The target is the CRISPR-associated exonuclease Cas4 from Thermoproteaceae: MTYKPTPKDVLELMWCPRYLWYMRHIPLPPTERMLAGKRAEAAAVRRLSAMLKAEPKLVYVDVGWARGVIDAVAKRRSPVEVKLGPRREIYRWQLYAEAYLLANALRMAVYEAYIYYIDRDQLDKYAIGPDELKTGEILLKKAKKVVEGPPPISSKTPKCGYCEYRNICEIAQA

The starting binder is a nanobody, numbered sequentially along its chain: EVQLVESGGGLVQAGGSLRLSCVASGIITDSYSLAWYRQPPGNERDWVATIYRDYTYYADSVKGRFTVSRDNAKNTLYLQMNSLEPEDTATYYCWDSKRNIWGQGTLVTVSS

The two are predicted to dock like this:
Amino acid sequence: MTYKPTPKDVLELMWCPRYLWYMRHIPLPPTERMLAGKRAEAAAVRRLSAMLKAEPKLVYVDVGWARGVIDAVAKRRSPVEVKLGPRREIYRWQLYAEAYLLANALRMAVYEAYIYYIDRDQLDKYAIGPDELKTGEILLKKAKKVVEGPPPISSKTPKCGYCEYRNICEIAQA
Amino acid sequence: EVQLVESGGGLVQAGGSLRLSCVASGIITDSYSLAWYRQPPGNERDWVATIYRDYTYYADSVKGRFTVSRDNAKNTLYLQMNSLEPEDTATYYCWDSKRNIWGQGTLVTVSS
């Protein structure tokens, strides 16, 4: 049995490596807000598929040591990530990981990737080149190393005050 | 469709021990976490212990007194509770993190 990192793990890694470690080792039951967000994202994917005149379909990719579920694929090769809420620069790292996985699973070039923001009805386009694909690979490897190792040392930041793990995390309590 | 069923709860005097079991109707593996939570009367559900692969993790309030373990061949999660205190009185639930499913709970009452 082996852990396979995902693009979601990369997003959590970039937020806080210690948070990623907790989410994999001591996961928490989802909150109602998290469940509502997942329902809204699923509904938005169905609307996007209708606009593209195709059945809604999650795309599962596995390259042996890493895996992921991509919300949608446009133009047969461009991953689309669906988000509820505001734009966040951190989402690009998740998208780079998705692009890497898709390129390697399909053995196809990926030149573009997208984030669709439900509340804004807005589609952001990201250019993907060799550097972005390499970044996605590196971050997936780093996520794997973090999860398979001891809890990583992180810096205390203001976000620790509202982290779900604040009551058991030594960094948040320090 | 996997279901979890807890058992082993009951009335025990302070200082005593109980062993809780949680039997899954499907296969459990080391690839994800299984956990024990408890809900004291009139309170929210609190984390007690988690097992993930070869790692075990405990809430501060139960460290040294409780031990979580698993037997994958029997699809069973265990919680050995020693040196029980009245504050341990709660309904105990098991949770499968991959499937996001809970058992029905088993009541533990610790009398002084």

All structures and binding effects described here are computed predictions, and none is an experimental finding.

The first mutant changes tyrosine 52 to glutamate and tyrosine 57 to glutamine in the binder's CDR2, and is predicted to be strongly deleterious. In the parent sequence, both rings lie against target His25, and Tyr57 also hydrogen-bonds to that histidine and touches target Trp21 and Ile26. The mutant has no reliable binding pose, perhaps because flexible polar chains replace these aromatic surfaces poorly.

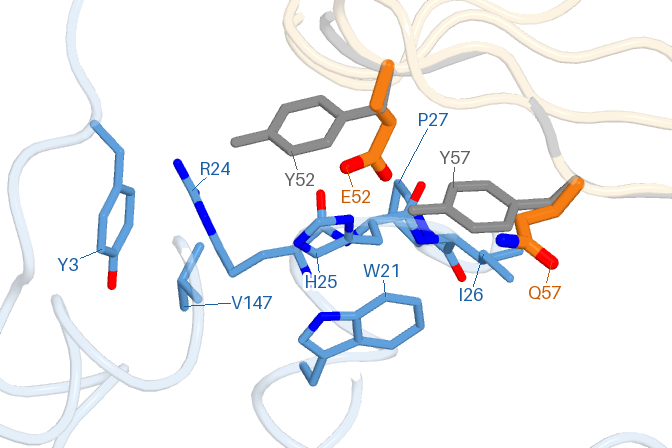
Tyrosine 52 to glutamate and tyrosine 57 to glutamine are overlaid on the parent pose, with old side chains gray, new ones orange and target residues, including Trp21, His25 and Ile26, blue. Each close-up shows one of several predicted models, with close polar atoms joined by dashes; only those that persist from model to model count as bonds in the text.

Changing threonine 50 to serine and tyrosine 52 to histidine, also in CDR2, is predicted to destabilize the complex greatly. Binder Thr50 normally rests on target Ile26. Serine lacks its methyl group, and histidine offers target His25 a smaller, more polar ring. Either edit could explain why the mutant cannot be placed with confidence.

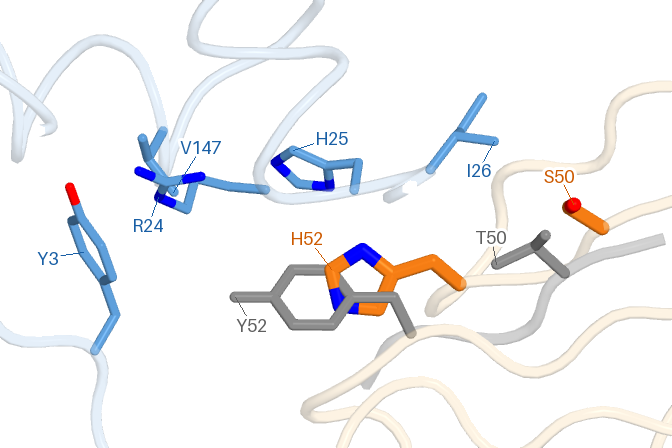
Threonine 50 to serine and tyrosine 52 to histidine appear beside target Arg24, His25 and Ile26.

The pairing of tyrosine 52 to serine with tyrosine 57 to phenylalanine is predicted to be deleterious. Binder Ser52 still touches target His25 and adds a hydrogen bond to its backbone. Phe57 keeps its contacts with target Trp21 and Ile26 but loses both packing and hydrogen bonding with His25. The new bond apparently cannot make up for what the two tyrosines provide.

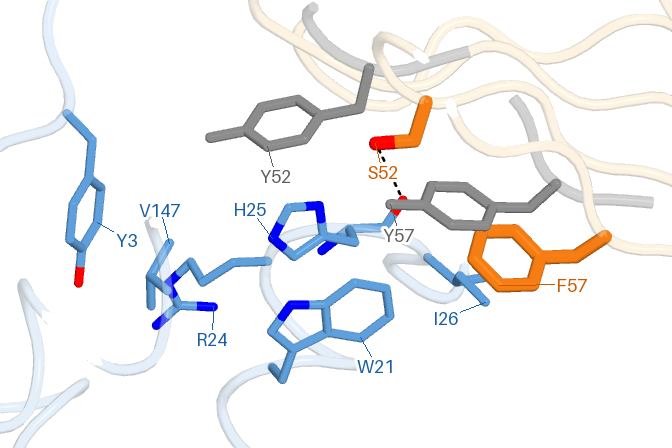
Tyrosine 52 to serine and tyrosine 57 to phenylalanine are shown with target Trp21, His25 and Ile26.

A single CDR2 edit, tyrosine 55 to arginine, is predicted to stabilize the complex. Arginine preserves the tyrosine's contact with target His25 and adds hydrogen bonds to the backbone of target Glu148 and Gly149. Its long chain and guanidinium donors seem well suited to reaching carbonyls where that helix ends. Elsewhere, binder Arg53 gains a hydrogen bond to the backbone of target Met1, while binder Trp47 loses contact with target Ile168. This mutant becomes the parent sequence.

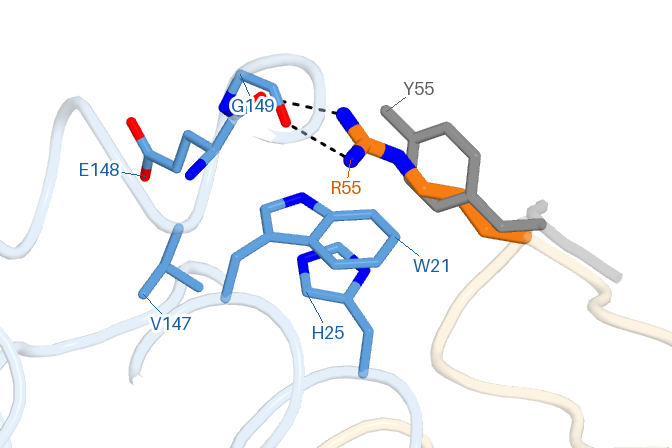
Tyrosine 55 to arginine is shown with target His25, Glu148 and Gly149.

Serine 33 to glutamate in CDR1, together with arginine 53 to proline in CDR2, is predicted to be highly deleterious. Both original residues hydrogen-bond to the target backbone, Ser33 at His25 and Arg53 at Met1. No dependable pose emerges. Glutamate may be too long for its site, or proline may distort CDR2.

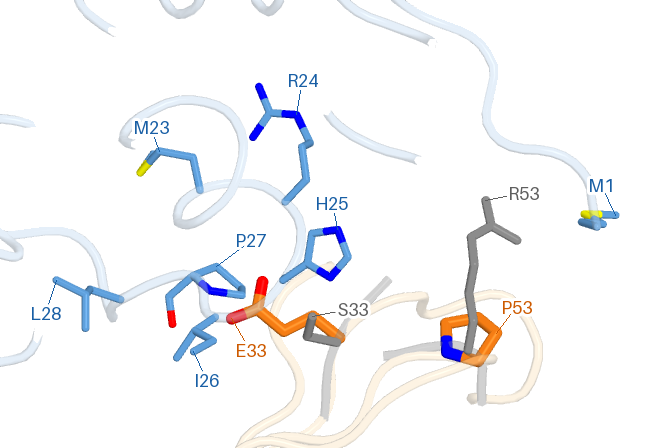
Serine 33 to glutamate and arginine 53 to proline are overlaid on the parent pose near target Met1, His25 and Pro27.

A large destabilization is predicted for arginine 55 to aspartate. Aspartate is short and cannot donate the hydrogen bonds that arginine makes to the backbone of target Glu148 and Gly149, and the binder's placement becomes uncertain. Since the starting tyrosine also lacks those bonds, lost packing against target His25 or repulsion from Glu148 probably contributes.

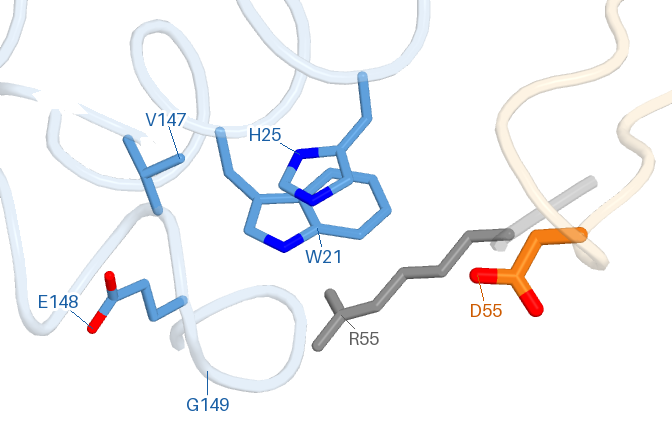
Arginine 55 to aspartate appears with target His25, Glu148 and Gly149.

In CDR3, tryptophan 95 to isoleucine is predicted to be strongly deleterious. The tryptophan spans target Pro27, Leu28 and Pro29, and without it no convincing pose is found. Proline rings stack well on aromatic faces, which suggests that this loop needs a broad, flat partner and that hydrophobicity alone is insufficient.

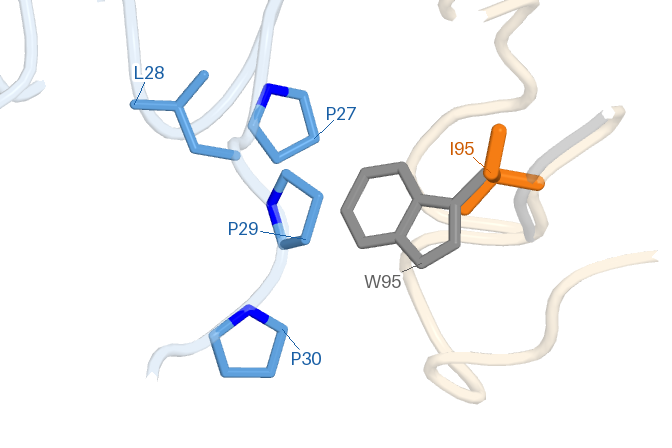
Tryptophan 95 to isoleucine is overlaid on the parent pose beside target Pro27, Leu28 and Pro29.

The mutant combining tryptophan 95 to methionine and serine 97 to methionine is predicted to destabilize the complex severely. Both CDR3 positions ordinarily touch target Pro27, but here the binding geometry is unresolved. Methionine lacks the indole's flat face and could crowd the space that serine occupies, although these effects cannot be separated.

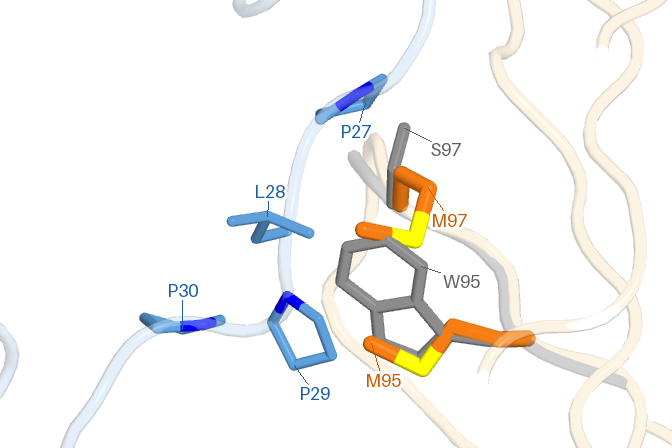
Tryptophan 95 to methionine and serine 97 to methionine are overlaid on the parent pose along target Pro27 through Pro30.

Tyrosine 52 to aspartate with serine 97 to valine is predicted to be very deleterious. One edit removes a ring from beside target His25, and the other puts a branched side chain where serine meets target Pro27. With no trustworthy pose, the cost cannot be assigned to either.

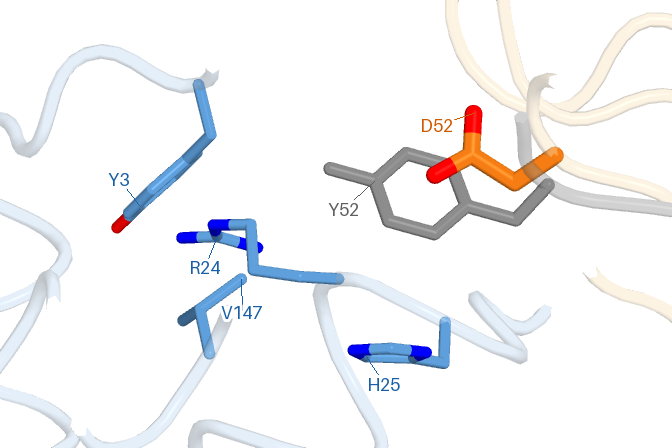
Tyrosine 52 to aspartate is overlaid on the parent pose near target Arg24 and His25.

On its own, tyrosine 57 to phenylalanine is predicted to destabilize the complex greatly. Only a hydroxyl is removed, yet the binder has no settled pose, suggesting that the hydrogen bond to target His25 matters. The earlier Phe57 mutant, which carries Ser52 and Tyr55, does retain a pose, a difference the contacts do not explain.

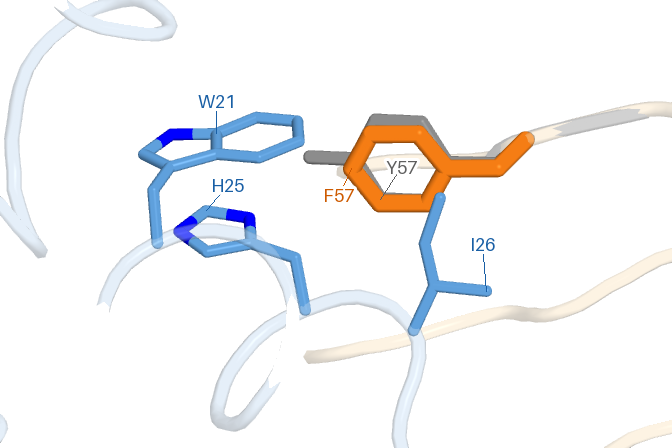
Tyrosine 57 to phenylalanine is overlaid on the parent pose with target Trp21, His25 and Ile26.

For tyrosine 52 to isoleucine, the predicted effect is strongly deleterious. Whereas tyrosine lies against target His25, isoleucine only grazes it and Arg24. Binder Ser33 also loses its bond to the His25 backbone, and Thr50 its contact with target Ile26, although Trp47 regains target Ile168. The ring may therefore help seat its neighbors.

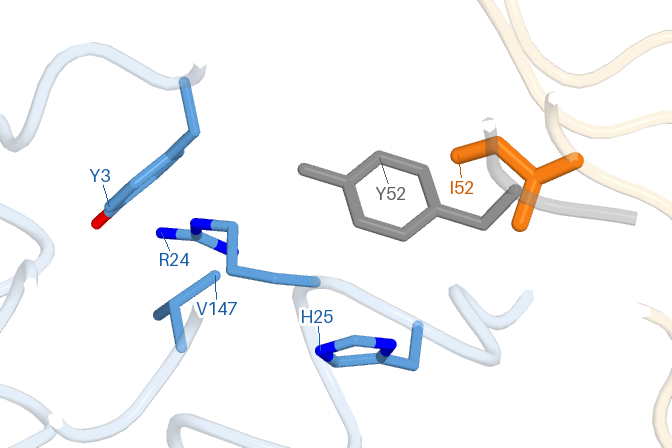
Tyrosine 52 to isoleucine is shown beside target Arg24 and His25.

Changing serine 33 to methionine is predicted to destabilize the complex sharply. Serine fits against target Pro27 while hydrogen-bonding to the backbone of target His25, whereas methionine yields no credible pose. As with glutamate here, the likely difficulty is a long side chain with no hydroxyl in a close-fitting site.

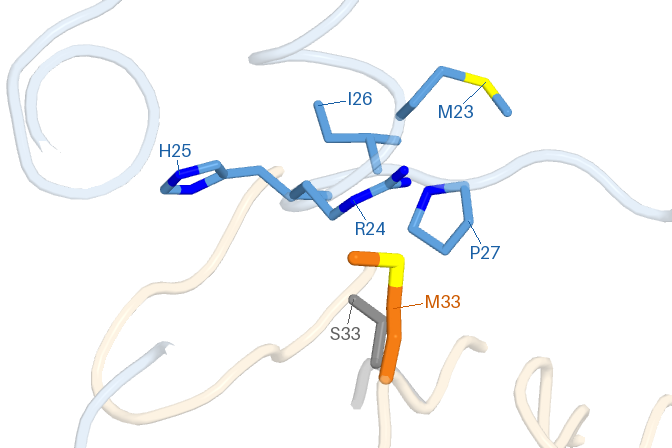
Serine 33 to methionine is overlaid on the parent pose near target His25 and Pro27.

Tyrosine 57 to isoleucine is predicted to be highly deleterious. The tyrosine spans target Trp21, His25 and Ile26, and the mutant cannot be positioned reliably. A short, branched chain cannot hydrogen-bond to the histidine and probably covers less of this patch. Taken with the glutamine and phenylalanine mutants, this suggests a site suited to a ring and a hydroxyl together.

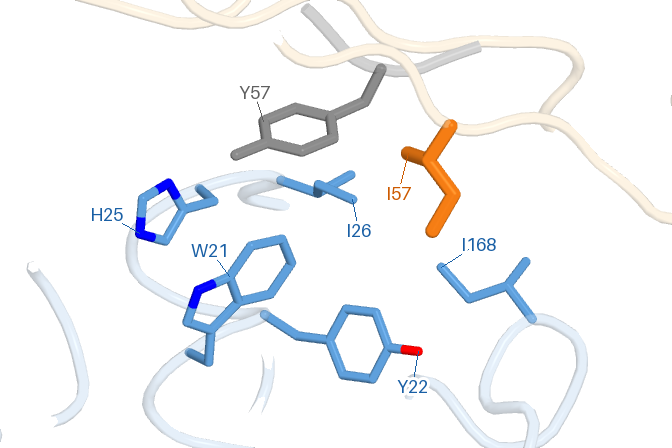
Tyrosine 57 to isoleucine appears with target Trp21, His25 and Ile26.

Serine 31 to aspartate in CDR1, combined with lysine 98 to tyrosine in CDR3, is predicted to be beneficial. Binder Ser31 touches target Met1 in the starting design but has no consistent contact in the parent sequence, and Asp31 restores that packing. Neither lysine nor tyrosine at position 98 steadily engages the target. The Met1 contact or the more negative net charge may help, but neither edit is tested alone. Both are carried into the parent sequence.

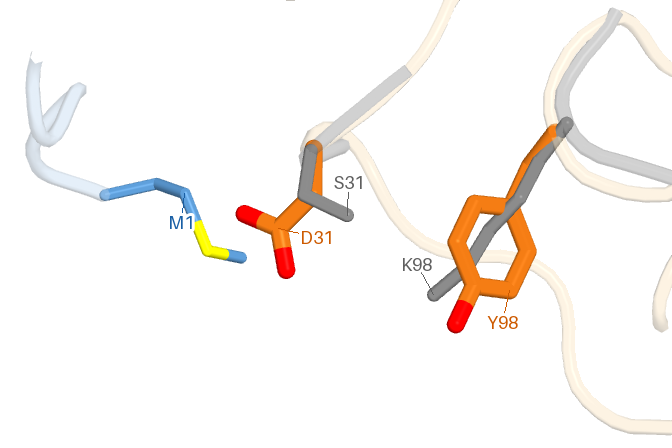
Serine 31 to aspartate and lysine 98 to tyrosine are shown with target Met1.

Together, leucine 34 to methionine in CDR1 and tyrosine 52 to histidine in CDR2 are predicted to destabilize the complex greatly. Position 34 makes no lasting target contact before or after. Binder Tyr52 rests against target Arg24 and His25, whereas His52 merely brushes Arg24. Binder Arg55 also loses its contact with His25 and both backbone hydrogen bonds, while Trp47 regains target Ile168. The smaller ring is the likelier cause, though an indirect effect of methionine cannot be excluded.

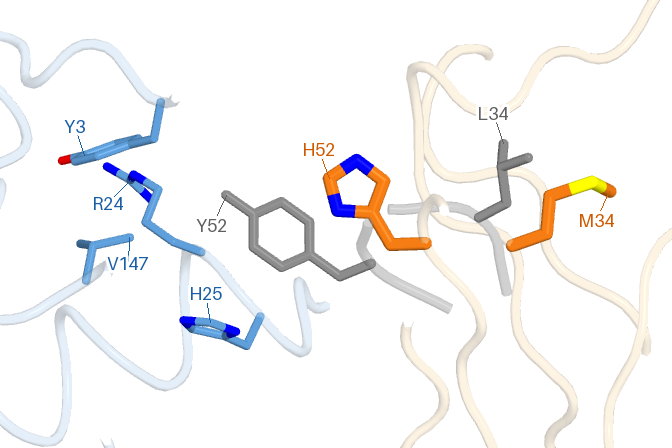
Leucine 34 to methionine and tyrosine 52 to histidine appear with target Arg24 and His25.

The best design carries serine 31 to aspartate, tyrosine 55 to arginine and lysine 98 to tyrosine. Relative to the starting binder, this combination is predicted to be strongly beneficial, and its interface is modelled with moderate confidence.

Its sequence is: EVQLVESGGGLVQAGGSLRLSCVASGIITDDYSLAWYRQPPGNERDWVATIYRDRTYYADSVKGRFTVSRDNAKNTLYLQMNSLEPEDTATYYCWDSYRNIWGQGTLVTVSS

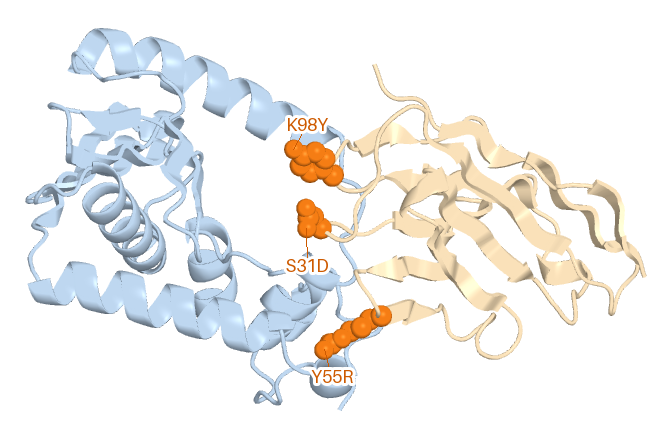
The whole final complex is shown with the target pale blue, the binder pale orange and the side chains that differ from the start as orange spheres.

Against this target, the predictions favor a binder that surrounds target His25 and covers the proline-rich loop after it. Binder Tyr52 and Tyr57 supply rings beside the histidine, with a hydrogen bond from Tyr57, and Trp95 offers a broad aromatic face to target Pro27 through Pro29. Framework residues Tyr37, Trp47 and Trp102 extend that coverage but are not varied. The small hydroxyl side chain of Ser33 is favored, and Thr50 and Ser97 are worth keeping, although they are edited only in pairs with other positions. Position 55 favors a long, positively charged donor that reaches the backbone of target Glu148 and Gly149, while Asp31 and Tyr98 are supported only as a pair. The predictions disfavor smaller or aliphatic replacements at binder positions 52, 57 and 95, loss of the Tyr57 hydroxyl, long side chains at position 33 and aspartate at position 55.